# Reading substitutions in a minibinder for a Pseudomonas sugar-binding protein

The target is a sugar-binding protein from Pseudomonas, or possibly one domain of it.

Target sequence: MQGRLSESINARGEQTHFRYDARGYLIESERPDGRIDRYEVDAAGQLMRYIDPAQKKLQFRYNRSGRVVERLDASG

Starting binder: MSEEEKKAEEEVREIAERMKELKKMMASIDASPEIYDLFDAAVRLYKRAKKEGLKEKKKILKKIKHLLSIISVLLEKAKEAQAQ

Here is the predicted structure of the unmutated complex.
Amino acid sequence: MQGRLSESINARGEQTHFRYDARGYLIESERPDGRIDRYEVDAAGQLMRYIDPAQKKLQFRYNRSGRVVERLDASG
Amino acid sequence: MSEEEKKAEEEVREIAERMKELKKMMASIDASPEIYDLFDAAVRLYKRAKKEGLKEKKKILKKIKHLLSIISVLLEKAKEAQAQ
């Protein structure tokens, strides 16, 4: 199963595009203005990294219950 | 009902509770349309998960949890931006 696109339209008639990986996890959002959010997911389905439109990265650590316990700015 | 089925149903209830909490937060901070779009995608998966057998349900529940994590991150960022 390849990545899938879906879309939604805001009140101004503009579309946000969502891309999913072959497993069905969301990996990318493209806003109507072309700004892109990217999401990296681990094998367990947990959000590992968020990359904003400015290419700034946030990494996440999880406890045993699956709750975020730390947000880290990633320099590389 | 098997132990695996009981666990999956517990996860369905936990996800429903988390979705309620996130929806309240979305309304309280006047969340952006793209966050609402992601929430709607989670709702569609939730409805699908309730109709599926155990094997497929477990796969969908992982997808929902991932979406809710993304929504949580985006809401935290939006909340921080409004705290000025």

All structures here are computed, and every effect on binding is inferred from those models rather than measured.

## L38->I

Binder L38, on helix 2, rests against target F18 and L26. What does moving its branch point do? L38->I is predicted to be helpful, and the mutant becomes the baseline. Isoleucine keeps both partners, while binder E34 gains a hydrogen bond to target S29 and binder D37 switches its hydrogen bond from target S8 to T16. The new shape may seat the helix better.

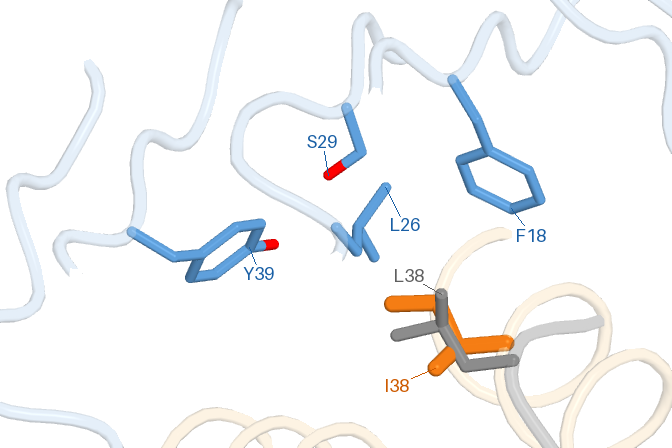
L38->I beside target F18 and L26, with the old side chain gray, the new one orange and target residues blue. Dashes in these pictures mark polar contacts in a single prediction; only those that persist from model to model count as bonds in the text.

## D40->E

Binder D40, on helix 2, only grazes target A11 and R12. Does a longer acid make a difference? D40->E ranks about level with the baseline, so aspartate stays. Despite its reach, glutamate finds no lasting partner.

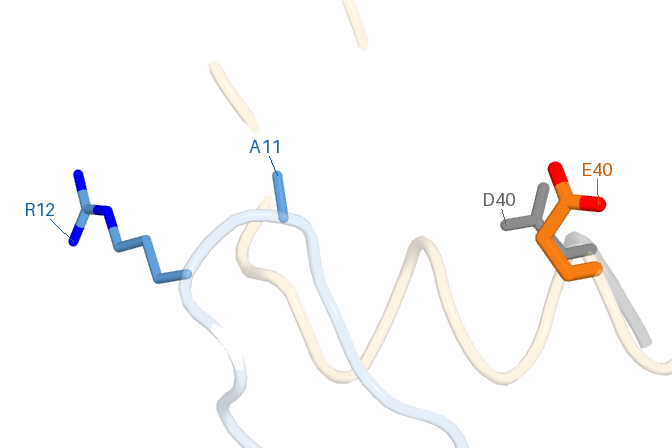
D40->E near target A11 and R12.

## H66->M

On helix 3, binder H66 nestles among target Y25, L26, V41 and L47 and hydrogen-bonds to the L26 backbone. Can methionine stand in? The predicted effect of H66->M is strongly negative, and it is dropped. Methionine reaches target G45 but loses L47 and the hydrogen bond, while binder K62 and S69 also lose contacts. A flexible chain probably fills this site less well than a flat ring.

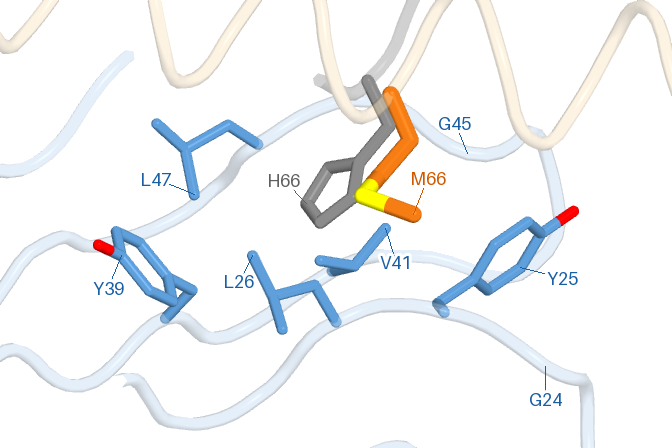
H66->M among target Y25, L26, V41, G45 and L47.

## R44->I + E80->Q

Binder R44, on helix 2, has no regular partner, whereas E80, on helix 3, forms a salt bridge with target R71. What happens when both charges go? The pair is predicted to be harmless but brings no gain, leaving the baseline unchanged. Neither new residue engages the target, which suggests the bridge contributes little.

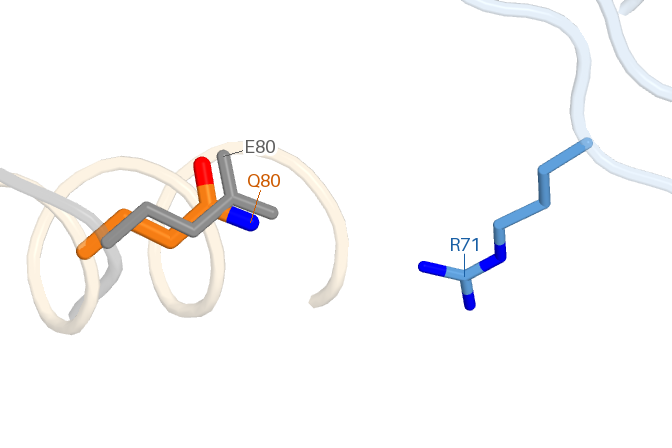
E80->Q near target R71.

## V73->D

Binder V73, on helix 3, lies against target Y50 and F60. How does aspartate fare there? V73->D is heavily disfavored by the calculation, and valine stays. The mutant cannot be placed reliably, so its contacts are unknown. Burying a charge against aromatic rings is a likely cost.

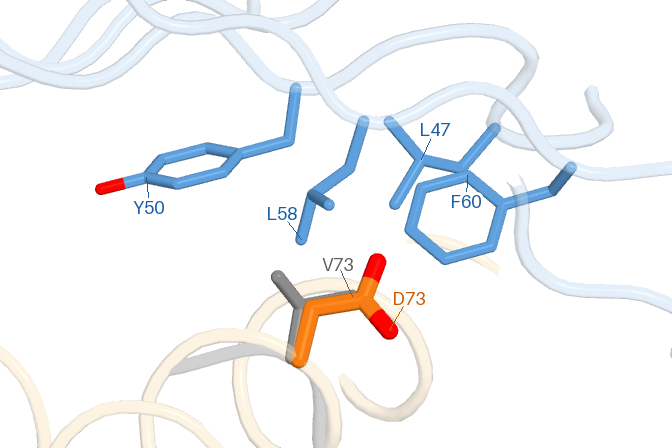
V73->D laid onto the earlier design's pose, with target L47, Y50, L58 and F60.

## H66->F

Binder H66 offers both a ring and a hydrogen bond to the site around target L26. Is a ring alone enough? H66->F leaves the ranking essentially unchanged and is not adopted. Phenylalanine loses the bond but keeps histidine's neighbors and adds target Q46. Among other small shifts, binder K63 gains a hydrogen bond to the target R23 backbone. Set beside methionine, this suggests that ring shape matters more than histidine's bond.

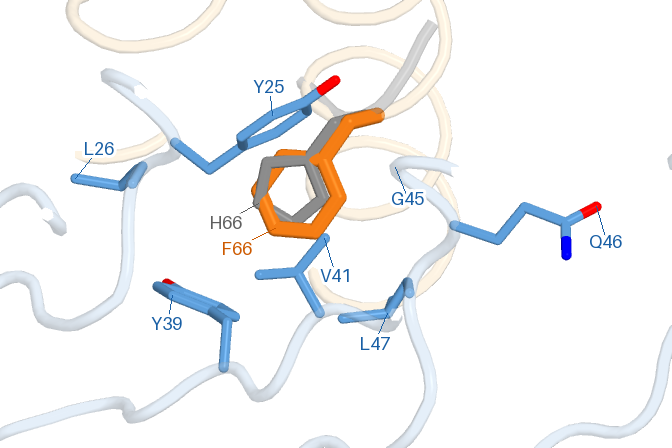
H66->F among target Y25, L26, V41, Q46 and L47.

## S69->M

Binder S69, on helix 3, touches only target L47. What comes of a longer, nonpolar side chain? S69->M is expected to enhance affinity and joins the baseline. Methionine keeps target L47 and extends to F60 and V68, probably covering a hydrophobic patch that serine is too short to reach.

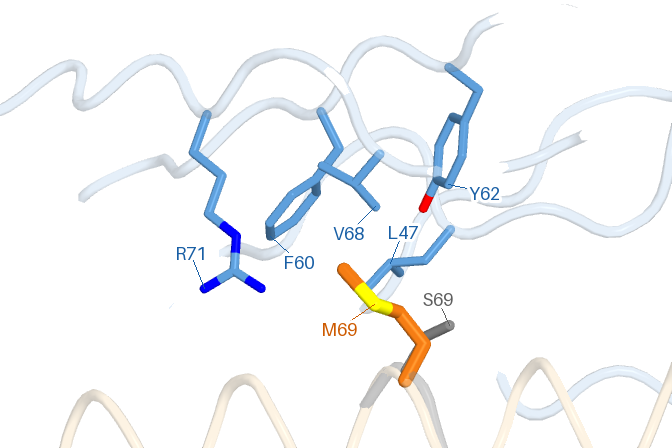
S69->M with target L47, F60 and V68.

## K63->Q + I70->L

On helix 3, binder K63 leans on target G24 and Y25, and binder I70 meets target L26, Y39 and L47. How do glutamine and leucine compare? The mutant ranks far lower and is discarded. Its modelled placement is too uncertain for contacts to explain why, and this pairing cannot assign blame to either substitution.

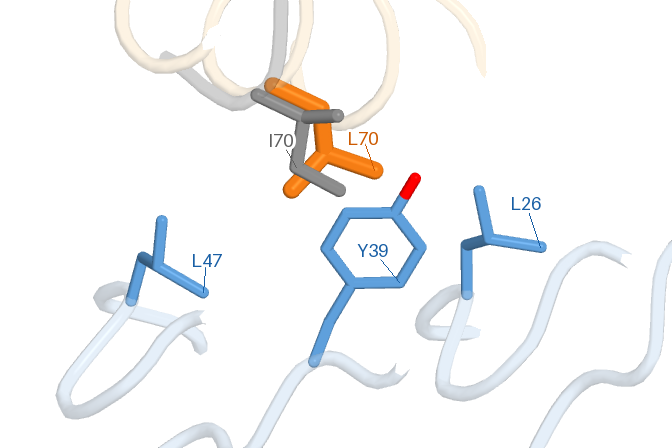
I70->L with target L26, Y39 and L47.

## H66->F alongside M69

Binder H66 still contacts target Y25, L26, V41 and L47, sharing the last with binder M69. Does that new neighbor alter the response to H66->F? The predicted effect is again neutral, and histidine remains. As before, phenylalanine adds target Q46 and binder K63 bonds to the target R23 backbone. Either ring appears to suit the site.

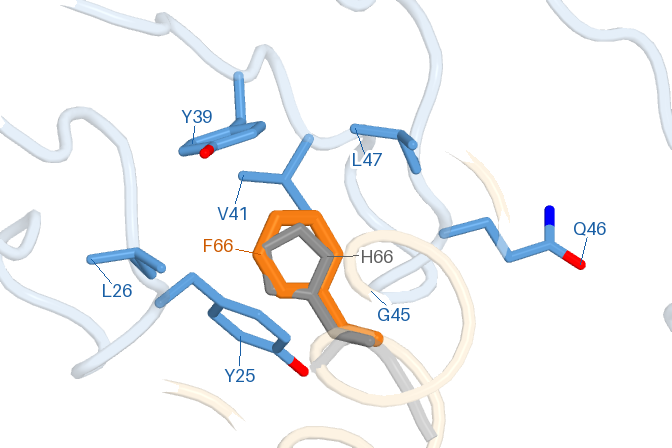
H66->F beside target Y25, L26, V41, Q46 and L47.

## M19->L

Binder M19, on helix 1, makes no sustained contact with the target. Does a substitution here register? M19->L is expected to leave affinity about the same and is not retained. Leucine also stays out of the interface, which probably explains the indifference.

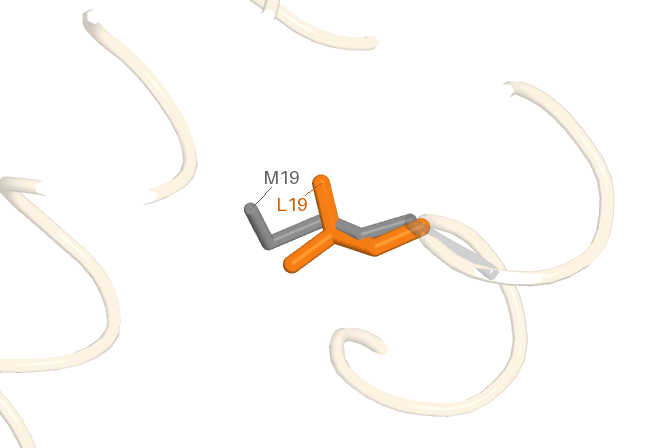
M19->L, with no target residue close enough to be drawn.

## D37->A + V73->T

Binder D37, on helix 2, hydrogen-bonds to target S8 and T16 and touches F18, while binder V73 meets target Y50 and F60. What follows from trimming the acid and giving position 73 a hydroxyl? The calculation favors the pair, and both enter the baseline.

Alanine keeps target T16 and F18 without the hydrogen bonds, and threonine keeps valine's partners. Binder P33 gains target P32, while binder K77 loses a salt bridge to target D52. Alanine may avoid the cost of stripping water from an acid, and threonine preserves valine's shape, but neither can be credited alone.

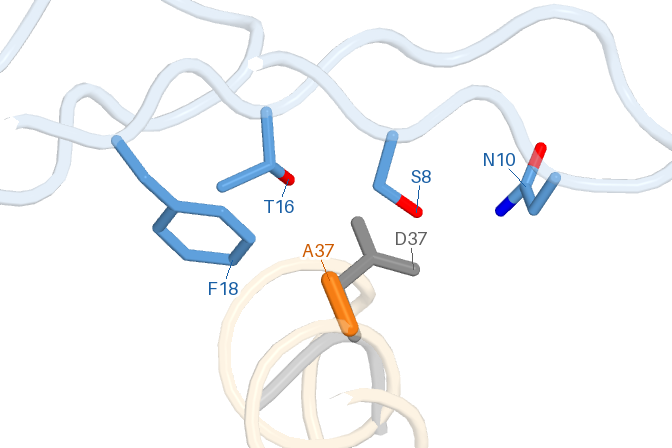
D37->A near target S8, N10, T16 and F18.

## T73->F

Binder T73 now faces target Y50 and F60. Would a ring of its own suit these aromatic neighbors? T73->F is predicted to be very harmful, so threonine stays. Phenylalanine adds target L58, but binder H66 and I70 lose target L47, and binder L74 loses target Y50. The bulk seems to prop helix 3 away from the surface.

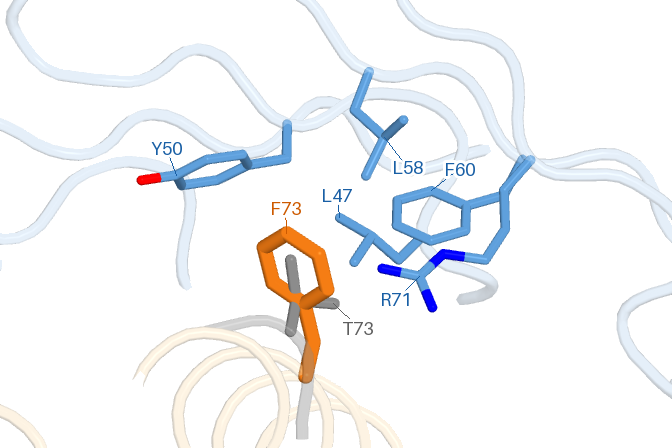
T73->F among target L47, Y50, L58 and F60.

## E34->Q + K77->E

Binder E34, on helix 2, forms a salt bridge with target R31 and a hydrogen bond with S29, yet sits near the like-charged target D37. Binder K77, on helix 3, lies along target Y50. What if one charge is removed and the other reversed? The combination is expected to reduce affinity sharply and is rejected.

The binder shifts, with Q34 meeting target D37 and Y39, and E77 touching target L58 and F60 and pairing with R71. Losing the bridge to target R31 may contribute, although the two substitutions cannot be separated.

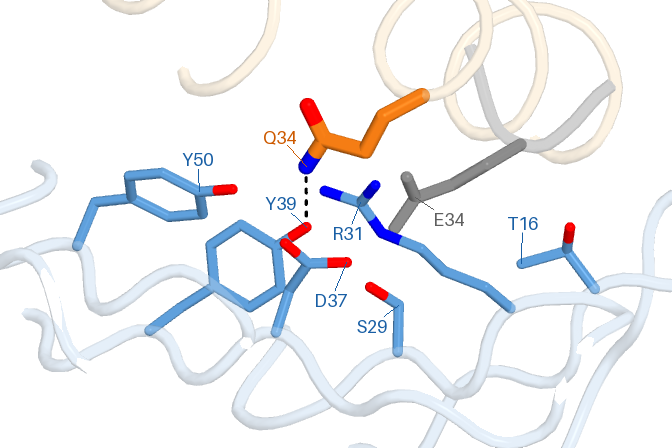
E34->Q with target S29, R31, D37 and Y39.

## I70->L

Binder I70 sits against target L26, Y39 and L47. What does leucine do when introduced alone? I70->L ranks far below the baseline and is set aside. Leucine reaches the same residues, but the binder moves: P33 leaves target P32, and E34 loses its bond to target S29. Isoleucine's branch close to the backbone may be what fits here. This substitution could also account for the result of K63->Q + I70->L.

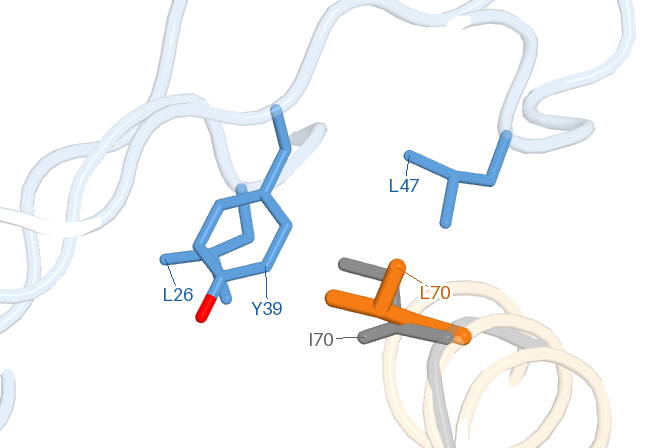
I70->L with target L26, Y39 and L47, the old binder laid onto the new pose.

## K77->P

Binder K77 contacts target Y50 from within helix 3. How does proline behave in its place? K77->P has a large negative predicted effect, and lysine is kept. Proline holds no steady contact, and the binder shifts, loosening its P33 and E34 contacts. Lacking a backbone amide hydrogen, proline probably distorts the helix as well as vacating target Y50.

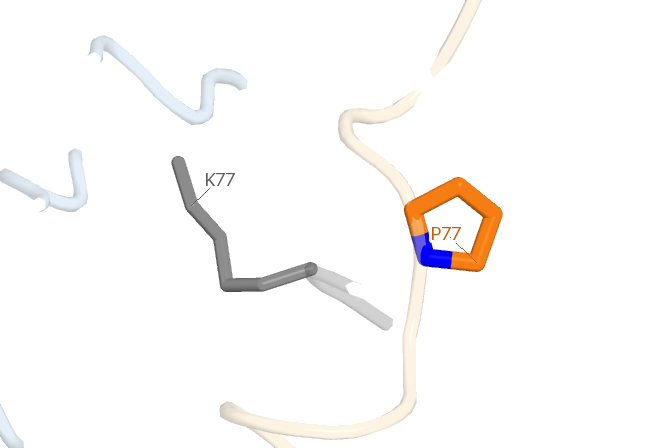
K77->P, the old binder laid onto the new pose, with no target residue near enough to draw.

## P33->A

Binder P33, on helix 2, touches target E14 and P32. Does this proline's ring matter? P33->A is neither favored nor disfavored by the calculation, so the baseline stands. Alanine retains target E14 and gives up P32, suggesting that the latter contact is dispensable.

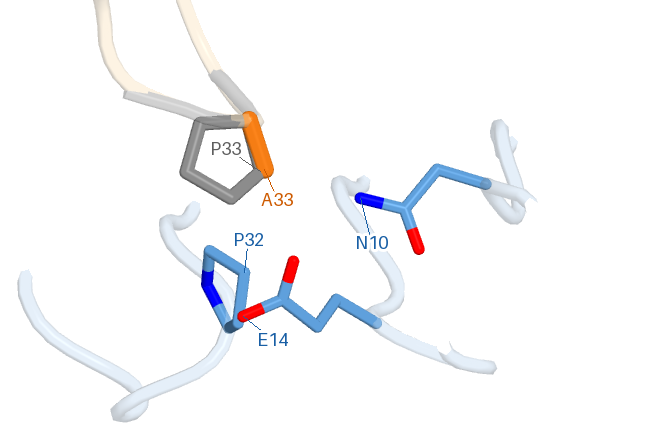
P33->A near target N10, E14 and P32.

## K7->I + I70->L

Binder K7, on helix 1, has no stable target partner, while I70 adjoins target L26, Y39 and L47. What happens when they change together? The mutant is predicted to be markedly harmful to binding and is not kept. Binder I7 remains unengaged, and L70 keeps its neighbors in a shifted pose, much as with I70->L alone. Leucine is therefore the likely cause.

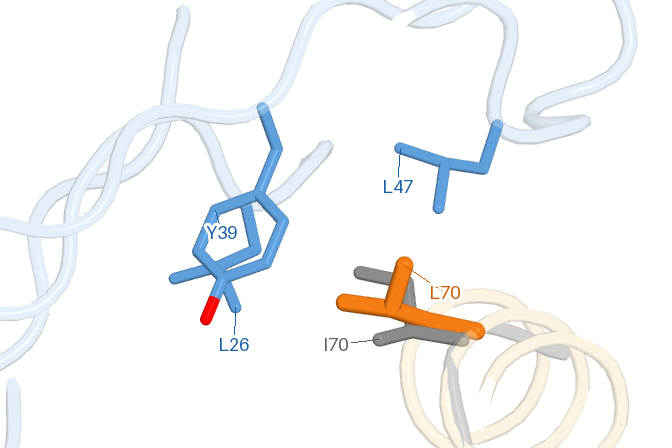
I70->L beside target L26, Y39 and L47, with the old binder overlaid on the new pose.

## The resulting design

The best design carries D37->A + L38->I + S69->M + V73->T and ranks far higher than the start, with a confidently predicted interface.

Final binder: MSEEEKKAEEEVREIAERMKELKKMMASIDASPEIYAIFDAAVRLYKRAKKEGLKEKKKILKKIKHLLMIISTLLEKAKEAQAQ

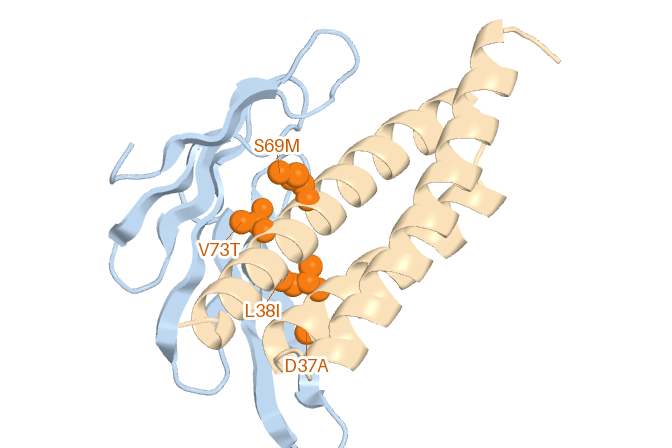
The final complex, with the target pale blue, the binder pale orange and side chains that differ from the start as orange spheres.

## What this target wants from a binder

The predictions favor a closely fitted, largely nonpolar face on helix 3. They prefer a ring at 66, either histidine or phenylalanine, and methionine at 69 to reach target L47, F60 and V68. Isoleucine suits 70, and a small branched residue, threonine or valine, suits 73. Binder L74 and K77 cover target Y50.

On helix 2, the favored design has isoleucine at 38 against target F18 and L26, and retains glutamate at 34 opposite target R31. It also has alanine at 37, although that is tested only together with T73. The substitutions tried at binder positions 19, 33, 40, 44 and 80 make little predicted difference.

The calculations argue against methionine at 66, leucine at 70, an acid or a bulky ring at 73, proline at 77, and neutralizing E34 while reversing the charge of K77.